# Mutating a nanobody against a Kitasatospora sulfurtransferase

Target sulfurtransferase (possibly one domain of it): TMNRKDSGTNIPAPNASSTVAATTRRWRVRFGQAAGHPVSTDRPAPAPAGDFTARPRPALLADRDAVAAALTDPATAVLDARSRARFTGAAPEPRPHLRPGHLPGSTSLPFTDLLTPDGRHYLPLPALRARLTSATAGRPHLVTTCGSGVTACILAFAAHLTGHPAPAVYDGSWSDWGRPETGLPAATGD

Starting nanobody: QVQLVESGGGSVQAGGSLRLSCAASGSILIPDTMGWYRQAPGKQRELVAAISDDGYTKYADFVKGRFTISRDNAKNTVYLQMNSLKPEDTAVYYCKASIRKRGGRLIIYTYWGQGTQVTVSS

Here is the predicted structure of the unmutated complex.
Amino acid sequence: TMNRKDSGTNIPAPNASSTVAATTRRWRVRFGQAAGHPVSTDRPAPAPAGDFTARPRPALLADRDAVAAALTDPATAVLDARSRARFTGAAPEPRPHLRPGHLPGSTSLPFTDLLTPDGRHYLPLPALRARLTSATAGRPHLVTTCGSGVTACILAFAAHLTGHPAPAVYDGSWSDWGRPETGLPAATGD
Amino acid sequence: QVQLVESGGGSVQAGGSLRLSCAASGSILIPDTMGWYRQAPGKQRELVAAISDDGYTKYADFVKGRFTISRDNAKNTVYLQMNSLKPEDTAVYYCKASIRKRGGRLIIYTYWGQGTQVTVSS
């Protein structure tokens, strides 16, 4: 039989392909937001009350004020899941009226860097850990952002798999911060 | 409630040094992050340096190795050693402390000191 030991040490997160899509939807429901539309402060109830499996809470919700504070916190990494070209401002945002660039002090980690090339599986845990350790510079707290909060959940879940406690997702993401009328600072480049 | 008291400001000639201190009181909680901001007349308040309770640091680019932030968690005190001071470092320096609270949302509570004047003469 094939050496299952080598396969076992490099096996991606279980059910990563179907888990990425399903987990993204499940995490979005737990945050109670879709495409930047706020919902009630009551949590969605994606699992029944008293779910004994007590799956770890995959992510916290961070609003604009929490993200602004996180950007200056030396123990928190703010990671941007958008493509590197959108992060640097080299490519336009798909939504009209958004400025190019990124949150000053955030770091680019496109969500595709955490997945196999076909996008169906998370990379094996050692590779996920290496990528996240590099992008976070080993910092213990994590906020993720993207265009509208969806792909930031992919980063947050990968961080959860590698042992980060309670990563937070900026649900408004660049669709909030990047609007010119906010007057919030924006950076271009790396 | 956390109260922050700065000390160590004052006047110094260019090239000189000052050490700022900021003690947090009014709670047994150790702030997750403490740091220093500064504001010169007519300018926005800007980060100078910050340090977490477990030693992660961040410095503004203009510091360029001249300042060192440190922290004594037993005394709930943050320090800023400022060396090679320049006239453009003249500002009011404010201590900041942050406490991270987690529930269903990430909340970061922020507290500010009253500020201490630093004046650097040419």
């Amino acid at each position: 039989t094939m050496n299952r030991k080598d396969s076992g040490t490099n096996i991606p997160a279980p059910n990563a392909s179907s888990t990425v899509a399903a987990t993204t939807r499940r995490w979005r429901v737990r945050f109670g937001q879709a495409a930047g539309h706020p919902v009630s402060t009551d949590r969605p109830a994606p699992a029944p009350a008293g779910d004994f499996t007590a799956r770890p809470r995959p992510a916290l919700l961070a609003d604009r004020d929490a993200v602004a504070a996180a950007l200056t916190d030396p123990a928190t990494a703010v990671l941007d899941a958008r493509s590197r070209a959108r992060f640097t401002g080299a490519a336009p945002e798909p939504r009209p009226h958004l400025r190019p660039g990124h949150l000053p002090g955030s770091t680019s980690l496109p969500f595709t860097d955490l997945l196999t090339p076909d996008g169906r599986h998370y990379l094996p845990l050692p590779a996920l850990r290496a990528r996240l350790t590099s992008a976070t510079a080993g910092r213990p707290h994590l906020v993720t952002t993207c265009g509208s909060g969806v792909t930031a959940c992919i980063l947050a879940f990968a961080a959860h798999l590698t042992g980060h406690p309670a990563p937070a997702v900026y649900d408004g993401s660049w669709s909030d911060w990047g609007r010119p009328e906010t007057g919030l600072p924006a950076a271009t480049g790396d | 409630q956390v109260q922050l008291v700065e000390s160590g400001g004052g006047s110094v000639q260019a090239g000189g040094s000052l050490r700022l201190s900021c003690a947090a009181s009014g709670s047994i909680l150790i702030p997750d992050t403490m740091g220093w901001y500064r504001q010169a007349p007519g300018k926005q308040r800007e980060l100078v340096a910050a340090i977490s309770d477990d030693g992660y640091t961040k410095y503004a680019d203009f510091v360029k190795g001249r300042f060192t932030i440190s922290r004594d968690n037993a005394k709930n005190t943050v320090y800023l050693q400022m060396n090679s001071l320049k006239p453009e470092d003249t500002a009011v320096y404010y201590c900041k402390a942050s406490i991270r609270k987690r529930g269903g949302r990430l909340i970061i509570y922020t507290y500010w000191g009253q500020g201490t004047q630093v004046t650097v003469s040419s």

The site spans the target's L60–L61 loop, a helix carrying A66, A69 and T72, the adjoining D73–T76 stretch, G138–H141 and A168. Numbering is sequential along each chain, with no antibody scheme. All structures and binding effects here are computed rather than measured, and could be mistaken. Each mutant is built on the baseline, the best binder so far.

## Mutant 1: A50R

A50 in CDR2 rests against target P74. With A50R, predicted binding suffers badly. The binder adopts a different pose in which R50 has no lasting contact, probably because a long, charged side chain cannot fit where a methyl group did.

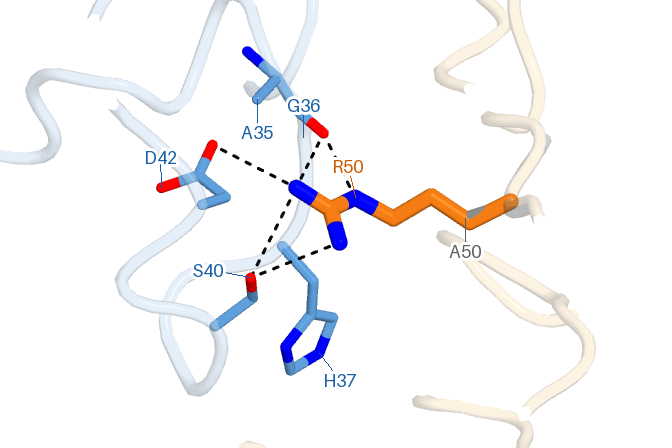
A50R near target A35, G36, H37, S40 and D42, with the old binder overlaid on the new pose (old side chain gray, new orange, target residues blue). Dashes in these pictures mark polar contacts in a single prediction; the text counts only contacts that most of the models share.

## Mutant 2: I51V+T57R+R105S

I51 and T57 in CDR2 graze target P74, while R105 in CDR3 lies against target L61 and forms a salt bridge with D63. These mutations are predicted to leave the binder about as potent as the baseline, which stays. V51 and R57 still graze P74, S105 only brushes L60 and L61, and binder I108 gains target A66. The salt bridge seems dispensable, unless the other changes compensate.

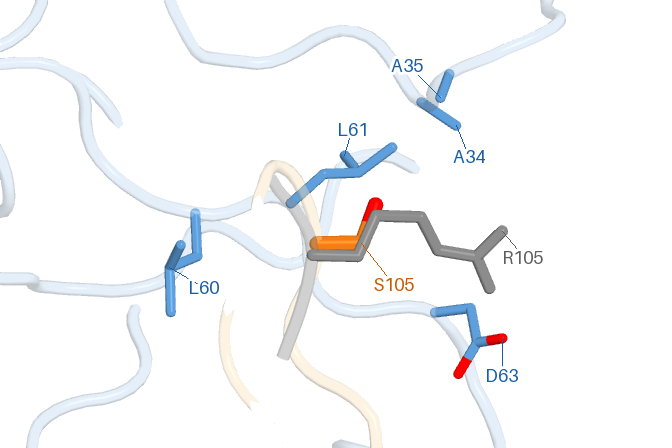
R105S beside target L60, L61 and D63.

## Mutant 3: S52Y

S52 in CDR2 lightly touches target P74 and A75. S52Y sharply weakens predicted affinity. The binder can no longer be placed reliably, perhaps because there is no room for an aromatic ring.

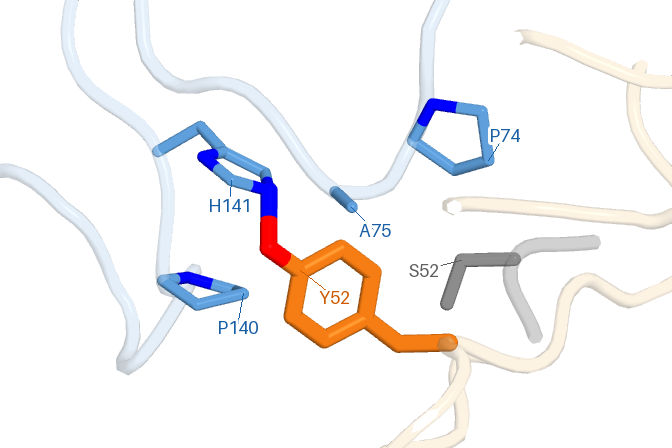
S52Y beside target P74, A75, P140 and H141.

## Mutant 4: L106H

L106 in CDR3 makes a backbone hydrogen bond with target L61 and nestles against A66 and A168. With L106H in place, modelled binding is weaker than the baseline's. H106 keeps the backbone bond and A168 but trades A66 for A62. A polar ring likely suits this alanine-lined patch less than leucine does.

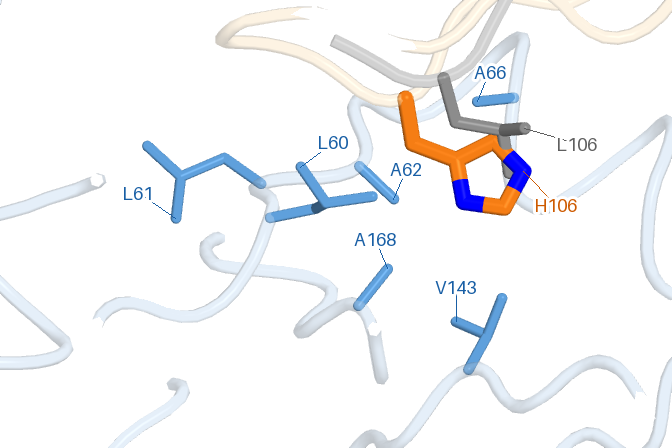
L106H among target L61, A62, A66 and A168.

## Mutant 5: T57N+K58G+R102Q

In CDR2, T57 grazes target P74, and K58 bonds to the target's L71 backbone while lying along T72 and P74. R102 in CDR3 contacts target L60 and hydrogen-bonds to H141. Carrying these mutations, the binder forms a weaker predicted interaction than the baseline.

N57 and G58 make no steady contact, and Q102 keeps only L60. The pose shifts, bringing binder T33, K96 and I108 new contacts with target D73, T72 and A70, respectively. Losing the lysine may matter, but its effect is not isolated.

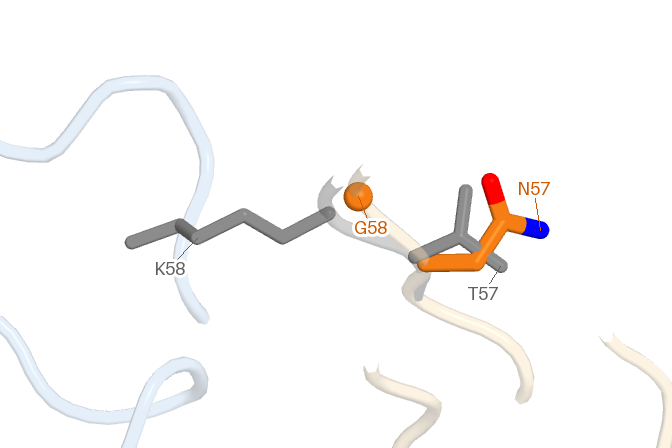
K58G and T57N, with the old binder overlaid on the new pose.

## Mutant 6: R100P

R100 in CDR3 forms a salt bridge with target D73, hydrogen-bonds to T76 and leans on H141. With R100P, computed binding suffers heavily, and no dependable pose emerges. Proline cannot make those polar contacts and may also distort the loop.

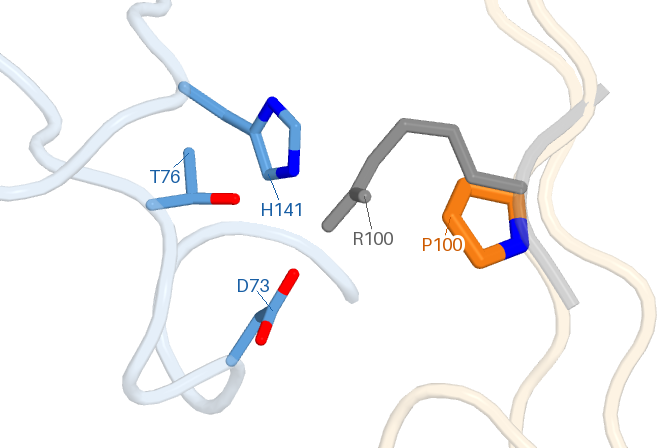
R100P beside target D73, T76 and H141.

## Mutant 7: T110Q

T110 in CDR3 has no persistent target contact. T110Q is predicted to make the binder more potent, and it joins the baseline. Q110 just reaches target A69. The longer side chain may help, though so faint a contact hardly explains the gain.

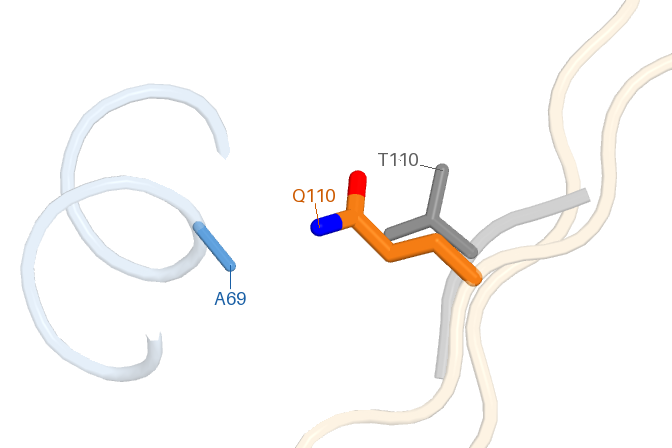
T110Q beside target A69.

## Mutant 8: L106H

This repeats L106H with Q110 present, replacing the leucine that pairs with the target's L61 backbone beside A66 and A168. Here it greatly weakens predicted affinity. H106 keeps the backbone bond and touches target L60, A62 and A168, but binder R102 loses L60 and binder G104 loses its own backbone bond to L61. Histidine seems to unsettle the neighbouring loop.

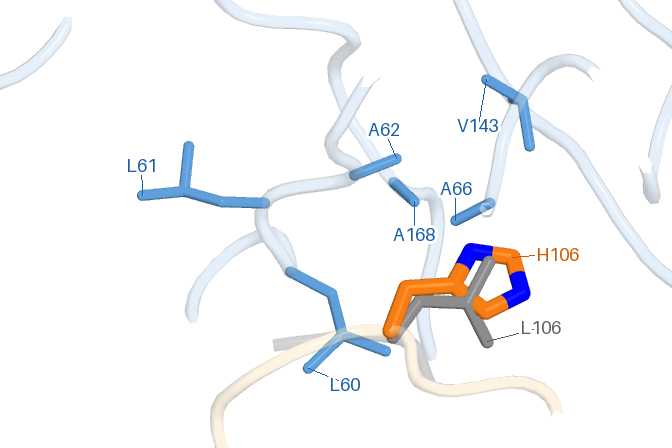
L106H among target L60, L61, A62, A66 and A168.

## Mutant 9: Y56L

Y56 in CDR2 covers target P74, A75, R139 and P140 and bonds to the G138 backbone. With Y56L in place, expected binding is about the same, so tyrosine stays. L56 retains only P74 and A75, while binder L106 gains target L60 and binder I108 gains A66, possibly offsetting the loss.

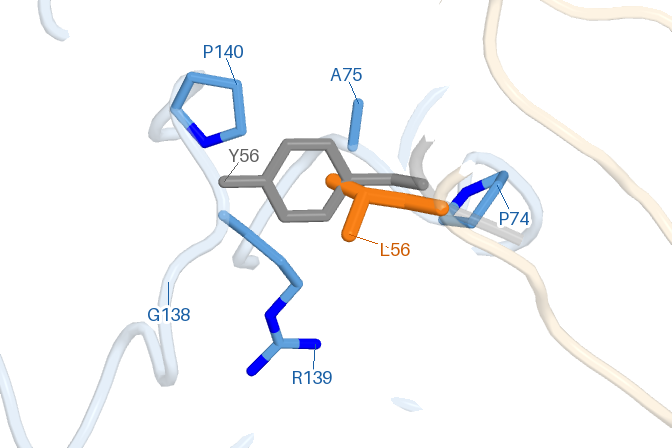
Y56L beside target P74, A75 and G138–P140.

## Mutant 10: R102E

R102 in CDR3 lies against target L60 and hydrogen-bonds to H141. Carrying R102E, the binder forms a stronger predicted interaction and becomes the baseline. E102 keeps L60 but drops the hydrogen bond, so the contacts do not explain the gain. Reducing the positive charge of this arginine-rich loop is one possibility.

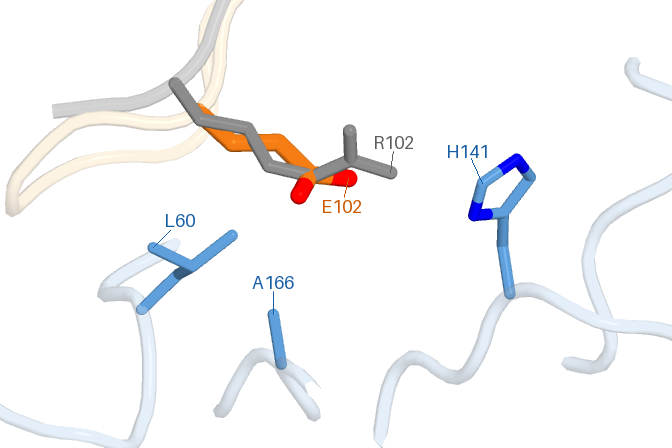
R102E beside target L60, H141 and A166.

## Mutant 11: T33I

T33 in CDR1 hydrogen-bonds to target D73 and touches P74. With T33I, predicted binding suffers. I33 touches both but loses the bond, and binder I108 loses target A70. The hydroxyl probably matters, since a hydrocarbon is a poor partner for aspartate.

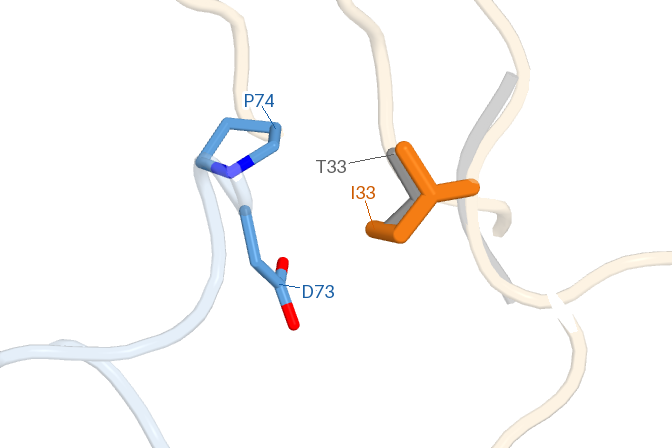
T33I beside target D73 and P74.

## Mutant 12: D32S+T57I+K58M

D32 in CDR1 has no steady contact, T57 grazes target P74, and K58 engages the target's L71 backbone, T72 and P74. Together, these mutations are predicted to make the binder more potent, and all are carried forward.

S32 brushes target H141, M58 brushes P74 and R139, and I57 has no lasting partner. The pose shifts: binder T33 and Y56 leave target P74 and gain A75 and G138, respectively. In the framework, L47 picks up target P74 and Y37 loses its bond to T72. The gain may come from this reseating, with no single mutation identifiable as the cause.

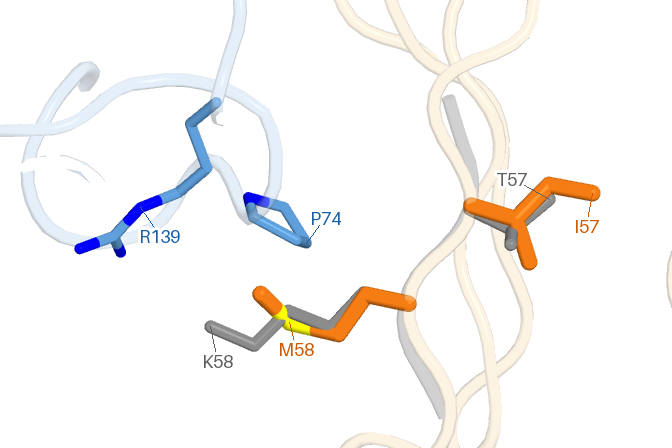
K58M and T57I near target P74 and R139, with the old binder overlaid on the new pose.

## Mutant 13: G104L

G104 in CDR3 makes a backbone hydrogen bond with target L61. G104L leaves predicted affinity essentially as is and is not kept. L104 preserves the bond and reaches target R57, but binder L106 loses target A66, so the changes may cancel.

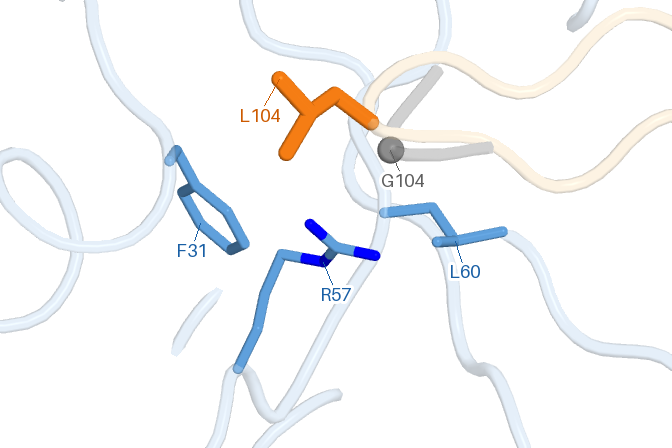
G104L near target F31, R57 and L60.

## Mutant 14: E102Y+R105V+Q110V

In CDR3, E102 touches target L60 and R105 touches L61. Q110 now sits against target A69, hydrogen-bonding to its backbone and to T72. With these mutations in place, modelled binding is weaker than the baseline's.

Y102 adds target A166 and binder R100 regains its bond to T76, but both valines make only glancing contacts and binder L106 loses A66. Losing the glutamine's hydrogen bonds is a plausible cause, though it is not tested alone.

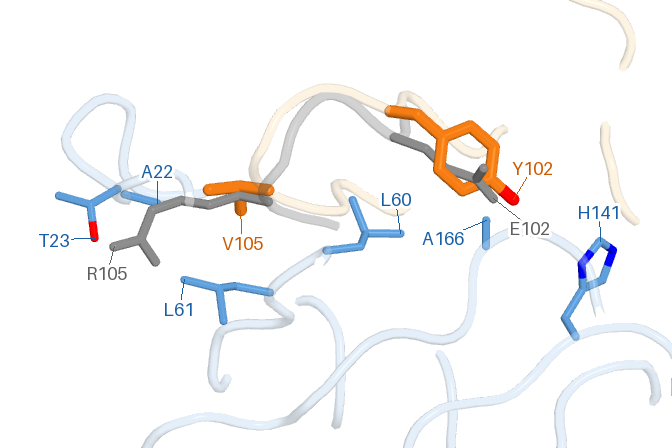
E102Y and R105V near target L60, L61, H141 and A166, with the old binder overlaid on the new pose.

## Mutant 15: E102L+G104M+L106E

E102 touches target L60, G104 and L106 pair with the target's L61 backbone, and L106 also contacts L60, A66 and A168. Carrying these mutations, the binder forms a far weaker predicted interaction. L102 keeps L60, M104 loses the backbone bond, and E106 loses A66 and A168. A charge in this nonpolar patch is a likely contributor, consistent with L106H.

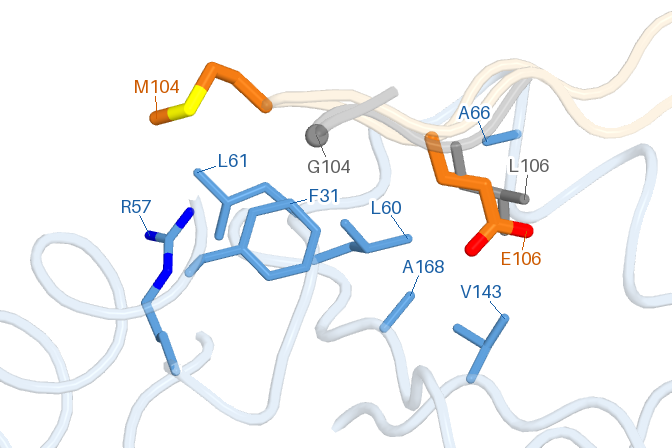
L106E and G104M among target L60, L61, A66 and A168.

## Mutant 16: Y56V+R105V+L106Y

Y56 lies across target A75 and G138–P140, R105 touches L61, and L106 fills the target's L60/A66/A168 patch. With this combination, predicted binding suffers severely. There is no trustworthy pose to interpret. Tyrosine may be too bulky at 106, but the other mutations could also contribute.

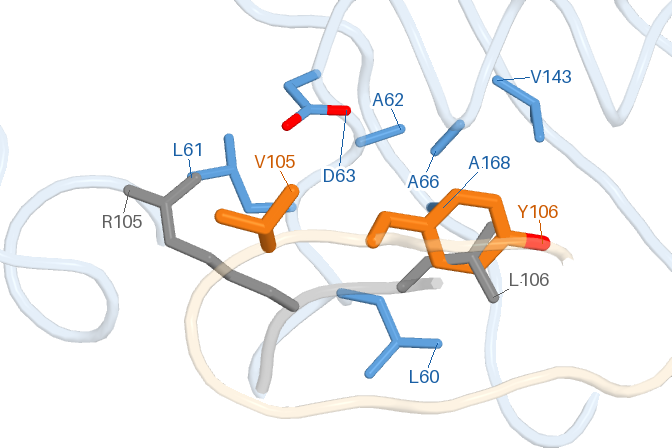
L106Y and R105V overlaid on the earlier design's pose, near target L60, L61, A66 and A168.

## Mutant 17: R100Y

In this baseline, binder R100 simply leans on target H141. R100Y is predicted to make the binder far less potent. Yet Y100 keeps H141, touches D73 and hydrogen-bonds to D73 and T76, so the contacts do not explain the drop. A positive charge near target D73 may matter, which would also fit R100P.

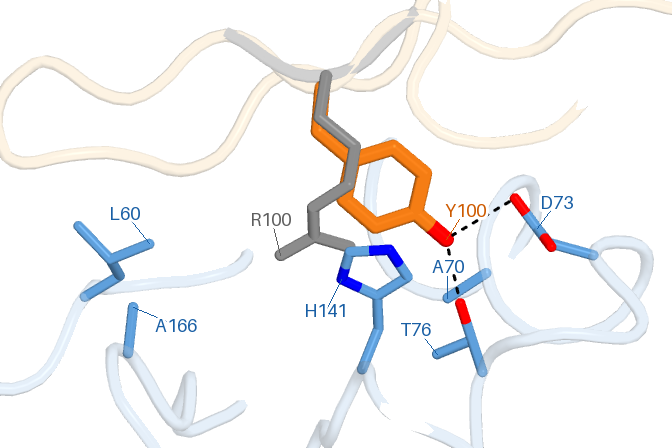
R100Y beside target D73, T76 and H141.

## The resulting design and what the target wants

The best design is mutant 12, carrying D32S+T57I+K58M+R102E+T110Q. It is predicted to bind far better than the starting nanobody, with a confidently modelled interface.

Final sequence: QVQLVESGGGSVQAGGSLRLSCAASGSILIPSTMGWYRQAPGKQRELVAAISDDGYIMYADFVKGRFTISRDNAKNTVYLQMNSLKPEDTAVYYCKASIRKEGGRLIIYQYWGQGTQVTVSS

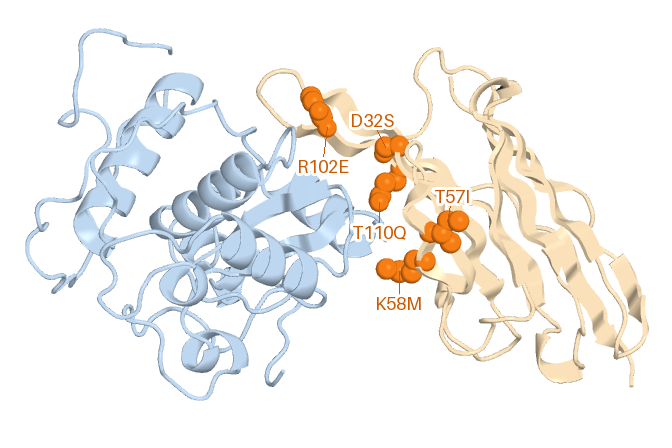
The final complex, with the target pale blue, the binder pale orange and side chains that differ from the start as orange spheres.

The predictions favor a CDR3 that pairs its backbone with target L61 through binder positions 104 and 106, with leucine at 106 against target L60, A66 and A168. Along the target helix, they favor binder I108 against A69 and A70, and Q110 hydrogen-bonding to A69 and T72. Charge preferences are local: arginine at binder 100, but glutamate over arginine at 102.

Around target D73–A75, they favor a hydrogen-bonding threonine at binder 33 and small residues at 50 and 52. Binder S32, I57 and M58 are supported only as a set. Position 56 accepts tyrosine or leucine, and 104 accepts glycine or leucine.

The predictions argue against bulk at binder 50 or 52, losing the hydroxyl at 33, proline or tyrosine at 100, and polar or charged replacements for L106.